# Substitutions in an antibody Fv against a DUF4406 protein

A helical tryptophan is the bulkiest residue at this site on a DUF4406 domain-containing protein from Eubacteriales, whose surface also offers tyrosines, leucines and an acidic helix. No experiment backs what follows: structures and binding outcomes alike are predictions.

Target: MKLVYICSRYRADATHTVEEAVDSALYACSVAISKGYAPIAPHLYLPRCLDDNEPAERAAGTAAGLAFLAVCDEVWQWGKTITEGMAAELARAKELGIPIKVYNTLGIPYEQWNSVKLANDPAYIAECRKAGREL

Starting Fv: VH: EVQLVQSGAEVKEPGSSVKVSCKASGGTFSRLAISWVRQAPGQGLEWMGVIILIRGTTNYAQKFQGRVTITADESTTTVYMELSSLRSDDTALYYCARNRILYDDDIIFLFRMSPWGQGTLVTVSS VL: AIRMTQSPSSLSASVGDRVTITCRASQSLIPIVNWYQQKPGKAPKVLIYGTNLRKSGVPSRFSGSGSGTDFTLTISRLQPEDFATYYCQQVYGNTASFGGGTKVEIK

Modelled complex:
């Protein structure tokens, strides 16, 4: 059974909550299992035993996550927007030569999804304008 | 955990309007997405529209465009659905439901609906 | 707009039977179909989300599958408590659409 590292956002900001990030990561894990992978998502459990606001504990959590990543067969980038934490993980995967696959948060390969978005979706186009994102 | 409680049953005359309330508790109200779904007697589920509170935006099913308005009051953590120009085939059980959401490139996508309110029966006299 | 065609509209089956309910989307855009169960006098509840992912607490006899425009809900060994109406739902961006429903009667 192949191991996959789930690389997705965690921290809240003005437009995102931890609850939404956890929901997304749990969904990614469920998709991985349905495809025959063993998913690893340390940001689902490490924040429960480490204080992300303490610099030493944040560093320990980051180091533990990267150690898990190093033994995975693949990394799944879950969402196109790369946060600071995700950037570190993706950089490490590239350094180690571990394949990175990019999915949207719906679990669709991003190249396939991006092609569909650009071609035809008035609802997506309207939502992009409301979020201030250009097409 | 989010809970949704709806206003009581209403009897309305044709041509009037109805405004159904859906009070949310639990969670962070300003970040919820709430859909409205109706079910006529003996019929299936019919999605009417959604309010996405984090964006302050609404979207309505084409069938209801122009007759439905979904609004929110953050001070009471309540979402409202108003349906105007009522006719007898608007007699239905009206549900609110929390749409779970997923983010992609800061664009919100609706996902599954859970939880649901208990439903509000609206009867339009013939 | 996305239209969902659900079949059959009703079925009658015996306890222990394998039951298959199908849903066809008008467009092949997103592999996201959710399945809901509704018992008389109750609000719907989600059984399957993301096409094939079982909600926590849902019995393993419920399974979902599909891709493109064609999706199925399967009940592998029908039980008396499975008497209900089942709905598929597709979502696309900020829009949702339900199938017409399938009433399952236990004989």
């Amino acid at each position: 059974m192949k191991l996959v590292y789930i690389c997705s956002r965690y921290r809240a900001d003005a437009t995102h909550t931890v609850e939404e990030a956890v929901d997304s990561a749990l969904y990614a894990c469920s998709v991985a299992i349905s495809k025959g992978y063993a998913p690893i998502a340390p940001h689902l459990y490490l924040p429960r035993c480490l204080d992300d606001n303490e610099p030493a504990e944040r560093a320990a959590g980051t180091a533990a996550g990267l150690a898990f990543l190093a033994v995975c067969d693949e990394v799944w980038q879950w969402g196109k927007t790369i946060t600071e934490g995700m950037a570190a993980e993706l950089a490490r995967a590239k350094e180690l030569g571990i394949p990175i696959k990019v999915y949207n948060t719906l679990g669709i390969p991003y190249e396939q999804w991006n092609s569909v978005k650009l071609a035809n979706d008035p609802a997506y186009i309207a939502e992009c304008r409301k979020a201030g994102r250009e097409l | 955990e989010v809970q949704l409680v709806q206003s009581g049953a209403e009897v309305k005359e044709p041509g009037s309007s109805v405004k159904v309330s859906c009070k949310a508790s639990g969670g962070t109200f300003s970040r919820l997405a709430i859909s409205w779904v109706r079910q006529a007697p003996g019929q299936g589920l019919e999605w009417m529209g959604v309010i996405i509170l984090i964006r302050g935006t609404t979207n309505y099913a084409q069938k209801f465009q122009g007759r439905v308005t979904i609004t929110a009051d953050e001070s009471t953590t309540t979402v409202y659905m108003e349906l105007s120009s009522l006719r007898s085939d608007d007699t239905a059980l009206y549900y609110c439901a929390r749409n779970r959401i997923l983010y992609d490139d800061d664009i919100i996508f609706l996902f599954r609906m859970s939880p649901w309110g208990q439903g509000t029966l609206v009867t339009v006299s013939s | 707009a996305i239209r969902m065609t659900q079949s059959p509209s009703s079925l009658s089956a015996s306890v222990g039977d394998r039951v298959t309910i199908t849903c066809r989307a008008s467009q092949s855009l997103i592999p996201i179909v959710n399945w809901y169960q509704q018992k008389p006098g109750k609000a719907p509840k989600v059984l399957i989300y993301g096409t094939n992912l079982r909600k926590s607490g849902v019995p393993s006899r419920f399974s979902g599958s599909g891709s493109g425009t064609d999706f199925t809900l399967t009940i592998s060994r029908l039980q008396p408590e499975d008497f209900a109406t089942y709905y598929c739902q597709q979502v696309y961006g900020n829009t949702a659409s339900f199938g017409g429903g399938t009433k399952v009667e236990i004989k």

Numbering is sequential along each chain, rather than following an antibody scheme. Each mutant is made from, and compared with, the baseline, meaning the best design so far.

1. Heavy-chain Ile107, in CDR-H3 against target Tyr124, Glu127 and Cys128, goes to Val, as does light-chain Leu53, in CDR-L2 against target Tyr27 and Ser30. The pair is predicted to be harmless but no advance, so the baseline stays. Val53 keeps its partners while Val107 only grazes the target, suggesting that the isoleucine's packing matters little.

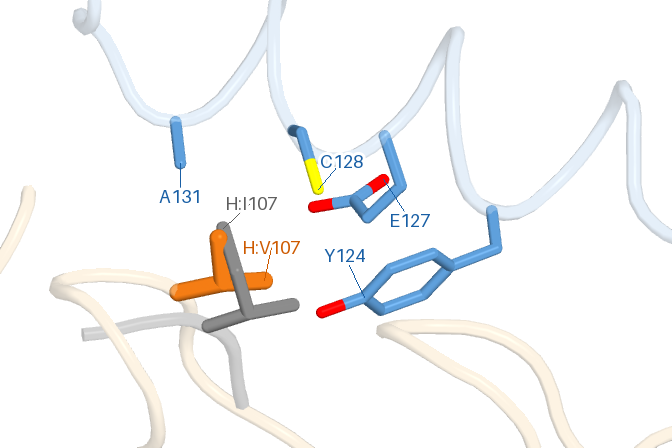
Heavy-chain Ile107 to Val near target Tyr124, Glu127 and Cys128, with the old side chain gray, the new orange and target residues blue. Dashes in these pictures mark polar contacts in a single prediction; the discussion ignores those that don't recur across predictions.

2. Heavy-chain Phe109 to Glu replaces a CDR-H3 ring lying against target Leu106, Trp113 and Tyr124, while light-chain Tyr49 to Leu alters a framework contact with target Tyr27. This mutant is predicted to be very harmful and is dropped. No reliable pose emerges. A carboxylate probably suits that hydrophobic patch poorly, though either substitution could be responsible.

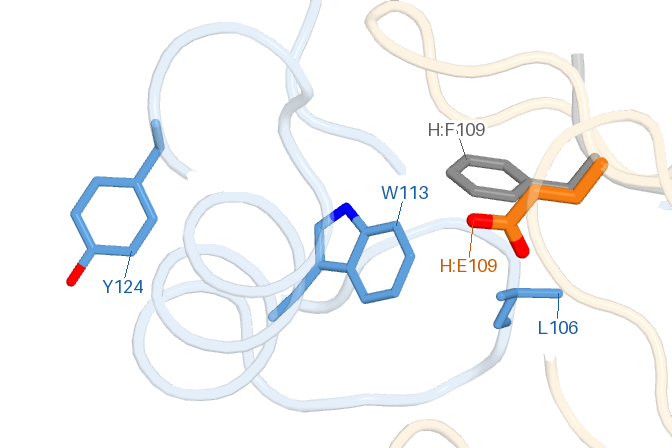
Heavy-chain Phe109 to Glu, with target Leu106, Trp113 and Tyr124.

3. Heavy-chain Tyr103 to His changes a CDR-H3 residue that touches target His16 and hydrogen-bonds to Thr15, Glu20 and Thr105. Light-chain Ile30 to Gln changes a CDR-L1 contact with target Leu106 and Trp113. Together they are predicted to be helpful, and both enter the baseline. His103 keeps all but the Thr15 bond, Gln30 makes only glancing contact, and heavy-chain Leu102, Phe111 and Arg112 now engage target Asp23. That repacking may explain the gain.

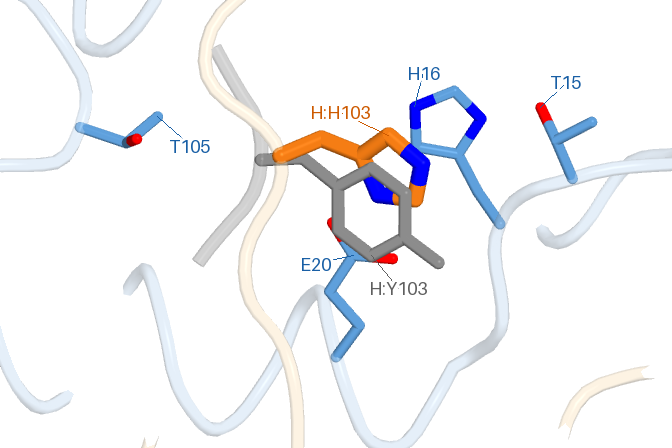
Heavy-chain Tyr103 to His, with target Thr15, His16, Glu20 and Thr105.

4. Heavy-chain Leu102, resting on target Asp23 and Ser24, becomes Asn. The substitution is predicted to be harmless, but brings no gain and is not kept. In a shifted pose, Asn102 hydrogen-bonds to target Ser24 and touches Thr105, while heavy-chain Arg100 loses its salt bridge to target Asp23. Gains and losses may cancel.

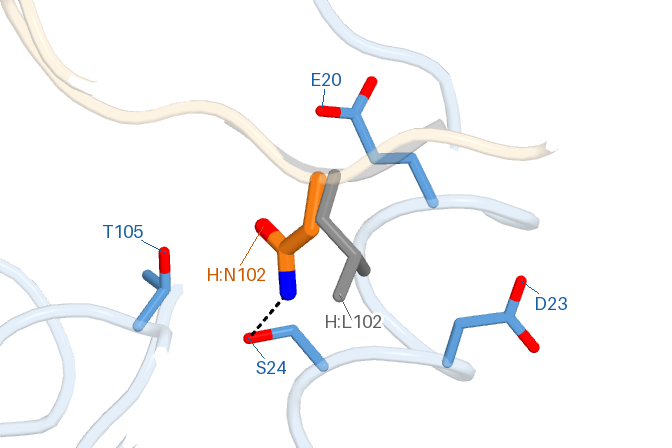
Heavy-chain Leu102 to Asn, with target Asp23, Ser24 and Thr105.

5. Heavy-chain Leu102 to Ala trims the same side chain, and light-chain Gly50 to Tyr adds a ring where CDR-L2 skims target Tyr27 and Ser30. The combination is predicted to be harmful. Ala102 scarcely reaches the target, Tyr50 lies against target Asp23 and Tyr27, and the pose moves. Lost packing or added bulk could be the cause.

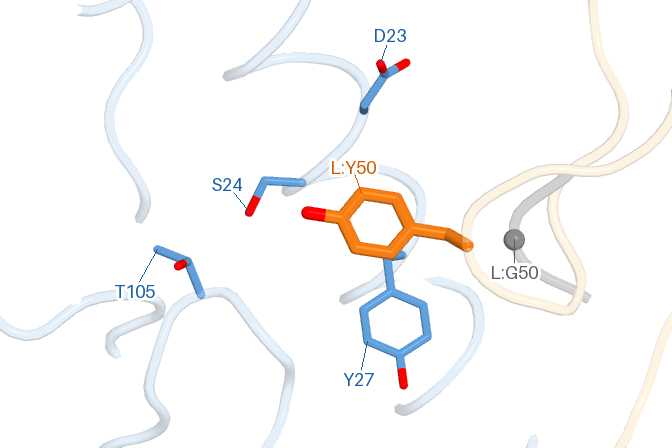
Light-chain Gly50 to Tyr, with target Asp23, Ser24 and Tyr27.

6. Heavy-chain Asp104, in CDR-H3 against target Asn104, goes to Phe. This is predicted to be harmful. The ring adds contacts with target Leu106, Tyr110 and Trp113, but heavy-chain Asp105 loses its hydrogen bonds to target Thr81. The extra packing may come at the expense of the loop's fit.

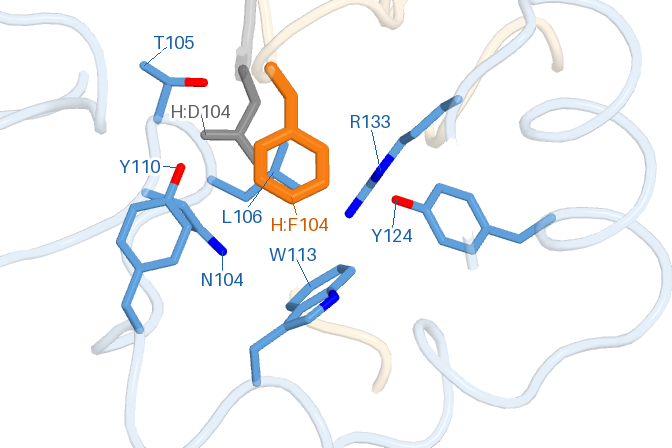
Heavy-chain Asp104 to Phe, with target Asn104, Leu106, Tyr110 and Trp113.

7. Heavy-chain Phe111 to Val shrinks a CDR-H3 residue that leans on target Asp23. On its own, this substitution is predicted to be severely harmful. Val111 has no persistent target contact, so the ring probably supplies needed reach, and may also brace the loop.

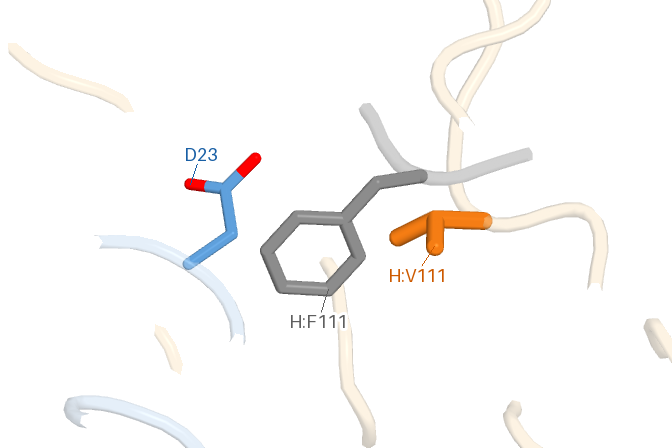
Heavy-chain Phe111 to Val, with target Asp23.

8. Heavy-chain Arg112, a CDR-H3 residue salt-bridged to target Asp23, becomes Leu. The change is predicted to be helpful, and the baseline takes it up. Leu112 makes no lasting contact with the target, so the contacts do not explain the gain.

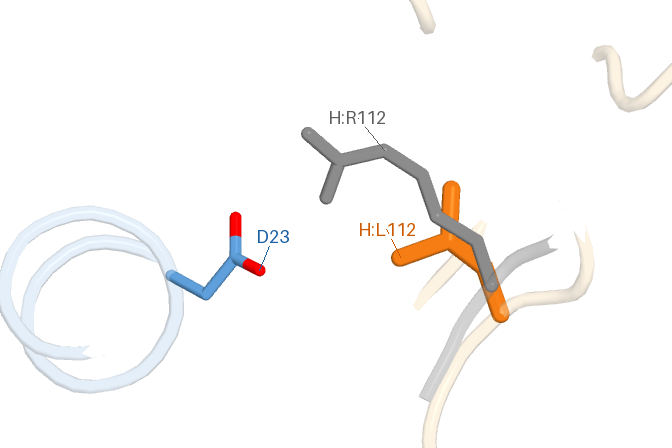
Heavy-chain Arg112 to Leu, with target Asp23.

9. Heavy-chain Ile54, in CDR-H2 against target Thr15, goes to Thr, and heavy-chain Phe109, now against target Leu106 and Tyr124, goes to Leu. Jointly they are predicted to be very harmful. The pose shifts, Thr54 loses touch, and Leu109 retains only target Leu106. Reduced packing at either site could account for it.

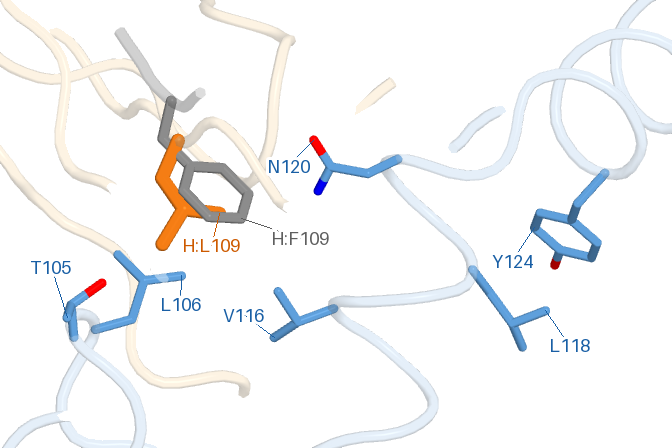
Heavy-chain Phe109 to Leu, with target Leu106 and Tyr124.

10. Heavy-chain Phe109 to Gln and Phe111 to His replace the rings on target Leu106 and Tyr124, and on target Asp23 and Tyr27, respectively. This mutant is predicted to be strongly harmful. In the altered pose Gln109 keeps only target Leu106, and His111 has no stable partner. Polar side chains seem poor substitutes for this packing.

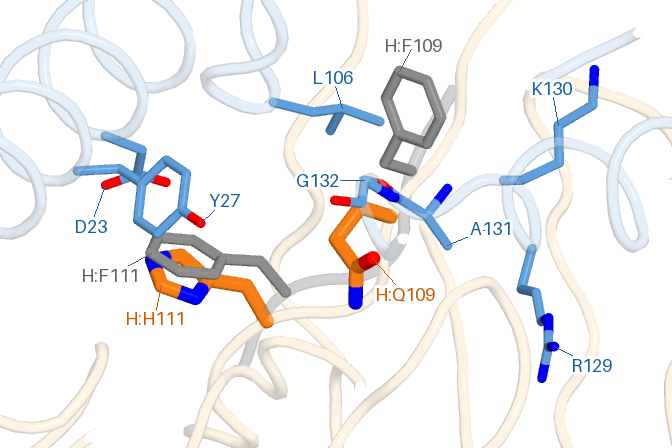
Heavy-chain Phe109 to Gln and Phe111 to His, with target Asp23, Tyr27 and Leu106.

11. Heavy-chain Phe111 to Tyr adds a hydroxyl to the ring on target Asp23 and Tyr27, while light-chain Tyr49, brushing target Leu26, becomes Asn. The result is predicted to be harmful. Tyr111 keeps both partners, Asn49 has none, and the pose moves. The contacts leave the cause unclear.

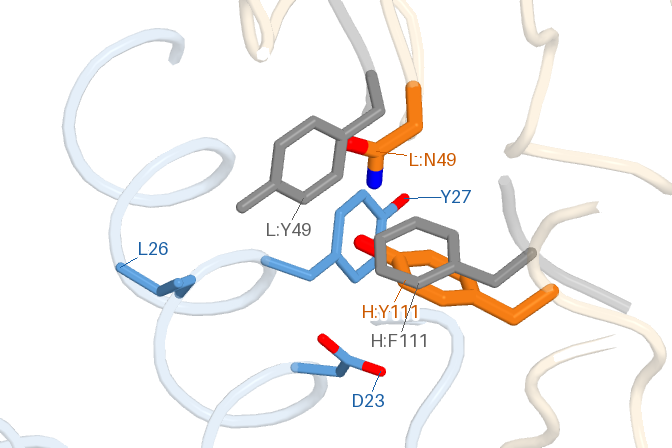
Heavy-chain Phe111 to Tyr and light-chain Tyr49 to Asn, with target Asp23, Leu26 and Tyr27.

12. Heavy-chain Asp105, hydrogen-bonded to target Thr81, goes to Thr, and heavy-chain Phe109, on target Leu106 and Tyr124, goes to Tyr. The pair is predicted to be harmful. The pose shifts, Thr105 of the heavy chain only skims the target, and Tyr109 loses target Tyr124. The hydroxyl may fit the patch poorly, but its effect is not isolated.

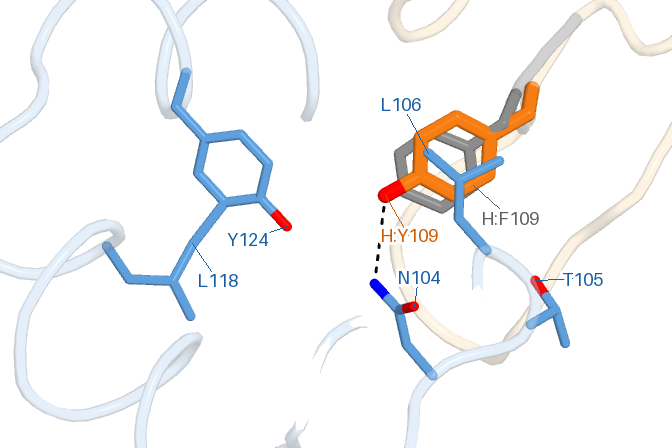
Heavy-chain Phe109 to Tyr, with target Leu106 and Tyr124.

13. Light-chain Gly50, whose backbone now bonds to target Ser30, becomes Ile. Light-chain Tyr92, in CDR-L3 and bonded to the target Leu118 backbone, becomes Phe. Together these are predicted to be very harmful. Both bonds go as the pose shifts, leaving Ile50 on target Tyr27 and Phe92 on target Val116 and Asn120. Crowding or the missing hydroxyl may be responsible.

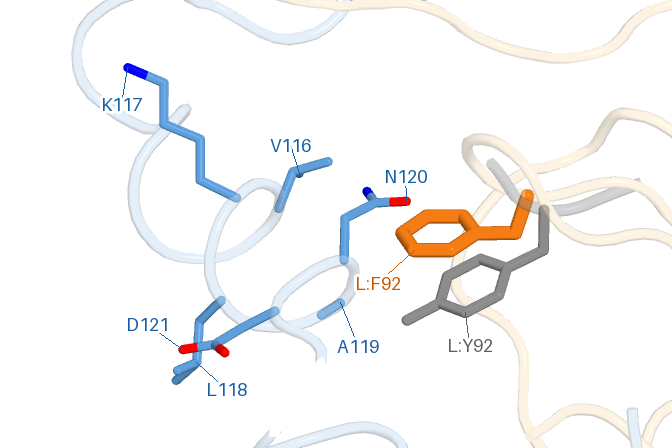
Light-chain Tyr92 to Phe, with target Val116, Leu118 and Asn120.

14. Heavy-chain His103, which touches target His16 and bonds to Glu20 and Thr105, goes to Arg. That substitution is predicted to be harmful. Arg103 bonds to target Thr15 and His16 but leaves Glu20, despite their opposite charges, and the pose shifts. A ring probably fits here better than a long, flexible chain.

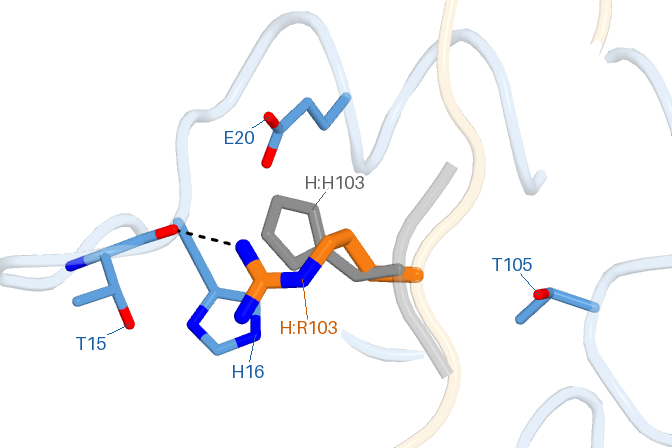
Heavy-chain His103 to Arg, with target Thr15, His16, Glu20 and Thr105.

15. Heavy-chain Leu102 to Val alters the contact with target Asp23 and Ser24, and light-chain Leu29 to Met alters a CDR-L1 contact with target Lys117. The mutant is predicted to be severely harmful. Both new side chains make only marginal contact. Since Asn is tolerated at 102, reach may matter more there than hydrophobicity, although Met29 could also be to blame.

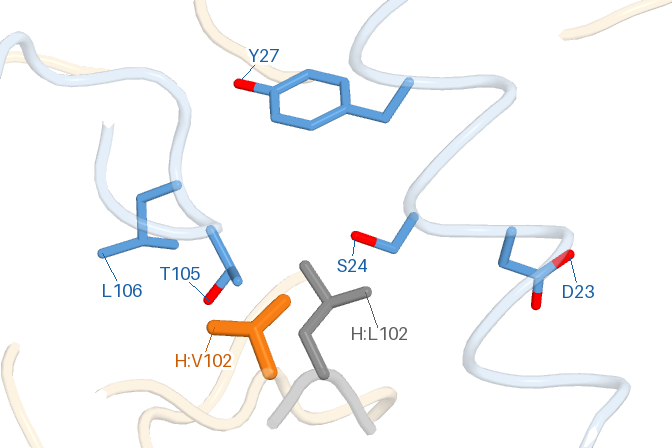
Heavy-chain Leu102 to Val, with target Asp23, Ser24 and Thr105.

16. Heavy-chain Arg31, in CDR-H1 and bonded to the target Asp13 and Ala14 backbone, becomes Lys. Heavy-chain Arg100, in CDR-H3 and salt-bridged to target Glu19 and Asp23, becomes Tyr. This pairing is predicted to be harmful. In a shifted pose Lys31 pairs with target Glu19, while Tyr100 merely rests on Asp23. The new bridge probably fails to replace the arginines' polar network.

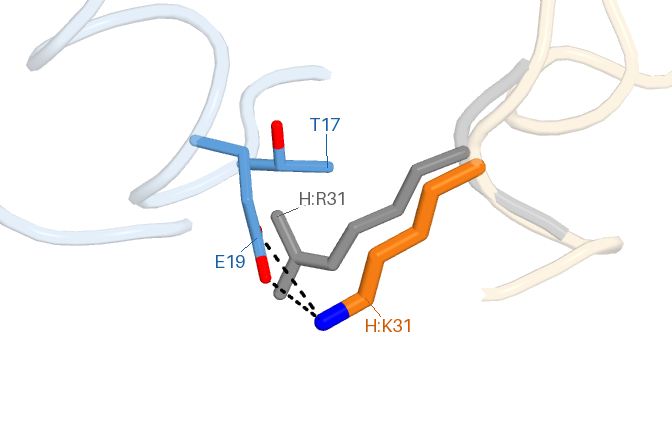
Heavy-chain Arg31 to Lys, with target Thr17 and Glu19 and the old binder laid onto the new pose.

17. Heavy-chain Asp105 to Gly removes the side chain bonded to target Thr81, and heavy-chain Ile107 to Glu changes the contact with target Tyr124, Cys128 and Arg133. The two are predicted to be helpful and join the baseline. As the pose shifts, Glu107 hydrogen-bonds to target Trp113 and forms a salt bridge with Lys117, while Gly105 hardly makes contact. Glycine's flexibility may let the loop reach these partners, but the contributions cannot be separated.

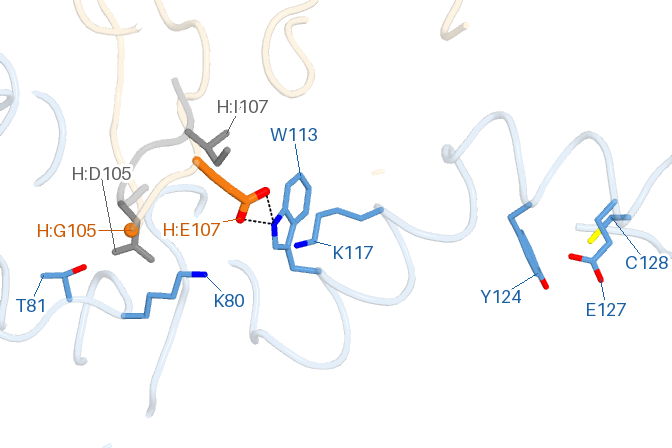
Heavy-chain Asp105 to Gly and Ile107 to Glu, with target Thr81, Trp113, Lys117 and Tyr124.

This last mutant is the best overall, predicted to be far better than the start, with a confidently modelled interface. It carries heavy-chain His103, Gly105, Glu107 and Leu112, and light-chain Gln30.

Final Fv: VH: EVQLVQSGAEVKEPGSSVKVSCKASGGTFSRLAISWVRQAPGQGLEWMGVIILIRGTTNYAQKFQGRVTITADESTTTVYMELSSLRSDDTALYYCARNRILHDGDEIFLFLMSPWGQGTLVTVSS VL: AIRMTQSPSSLSASVGDRVTITCRASQSLQPIVNWYQQKPGKAPKVLIYGTNLRKSGVPSRFSGSGSGTDFTLTISRLQPEDFATYYCQQVYGNTASFGGGTKVEIK

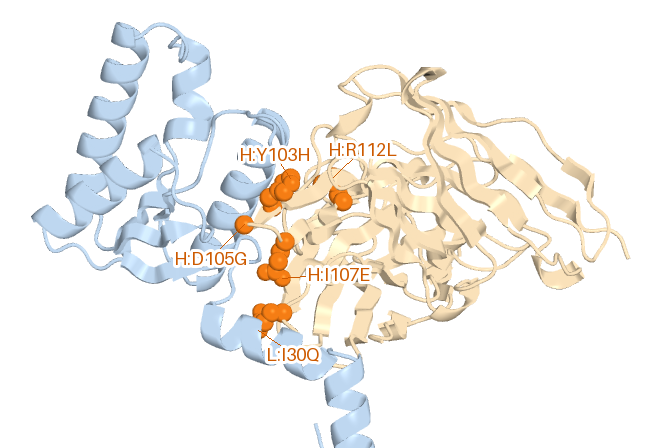
The final complex, with the target pale blue, the binder pale orange and side chains that differ from the start as orange spheres.

The predictions favor an interface carried mainly by CDR-H3. The target's acidic helix takes heavy-chain Arg98 and Arg100 at Glu19 and Asp23, and a hydrogen-bonding ring, heavy-chain His103, at Glu20. More positive charge is not automatically better: Leu outdoes Arg at heavy-chain 112, and His outdoes it at 103.

Phenylalanine is favored at heavy-chain 111, against target Asp23 and Tyr27, and apparently at heavy-chain 109, against target Leu106 and Trp113, though 109 is never changed alone. Heavy-chain 102 accepts Leu or Asn beside target Ser24. Target Trp113 and Lys117 appear to suit a carboxylate at heavy-chain 107, seen together with Gly105.

The models argue against shrinking heavy-chain Phe111 or replacing heavy-chain Asp104 with Phe. Less certainly, since the evidence comes from paired substitutions, they disfavor shortening heavy-chain 102 to Ala or Val, enlarging light-chain Gly50, and replacing light-chain Tyr49 or Tyr92.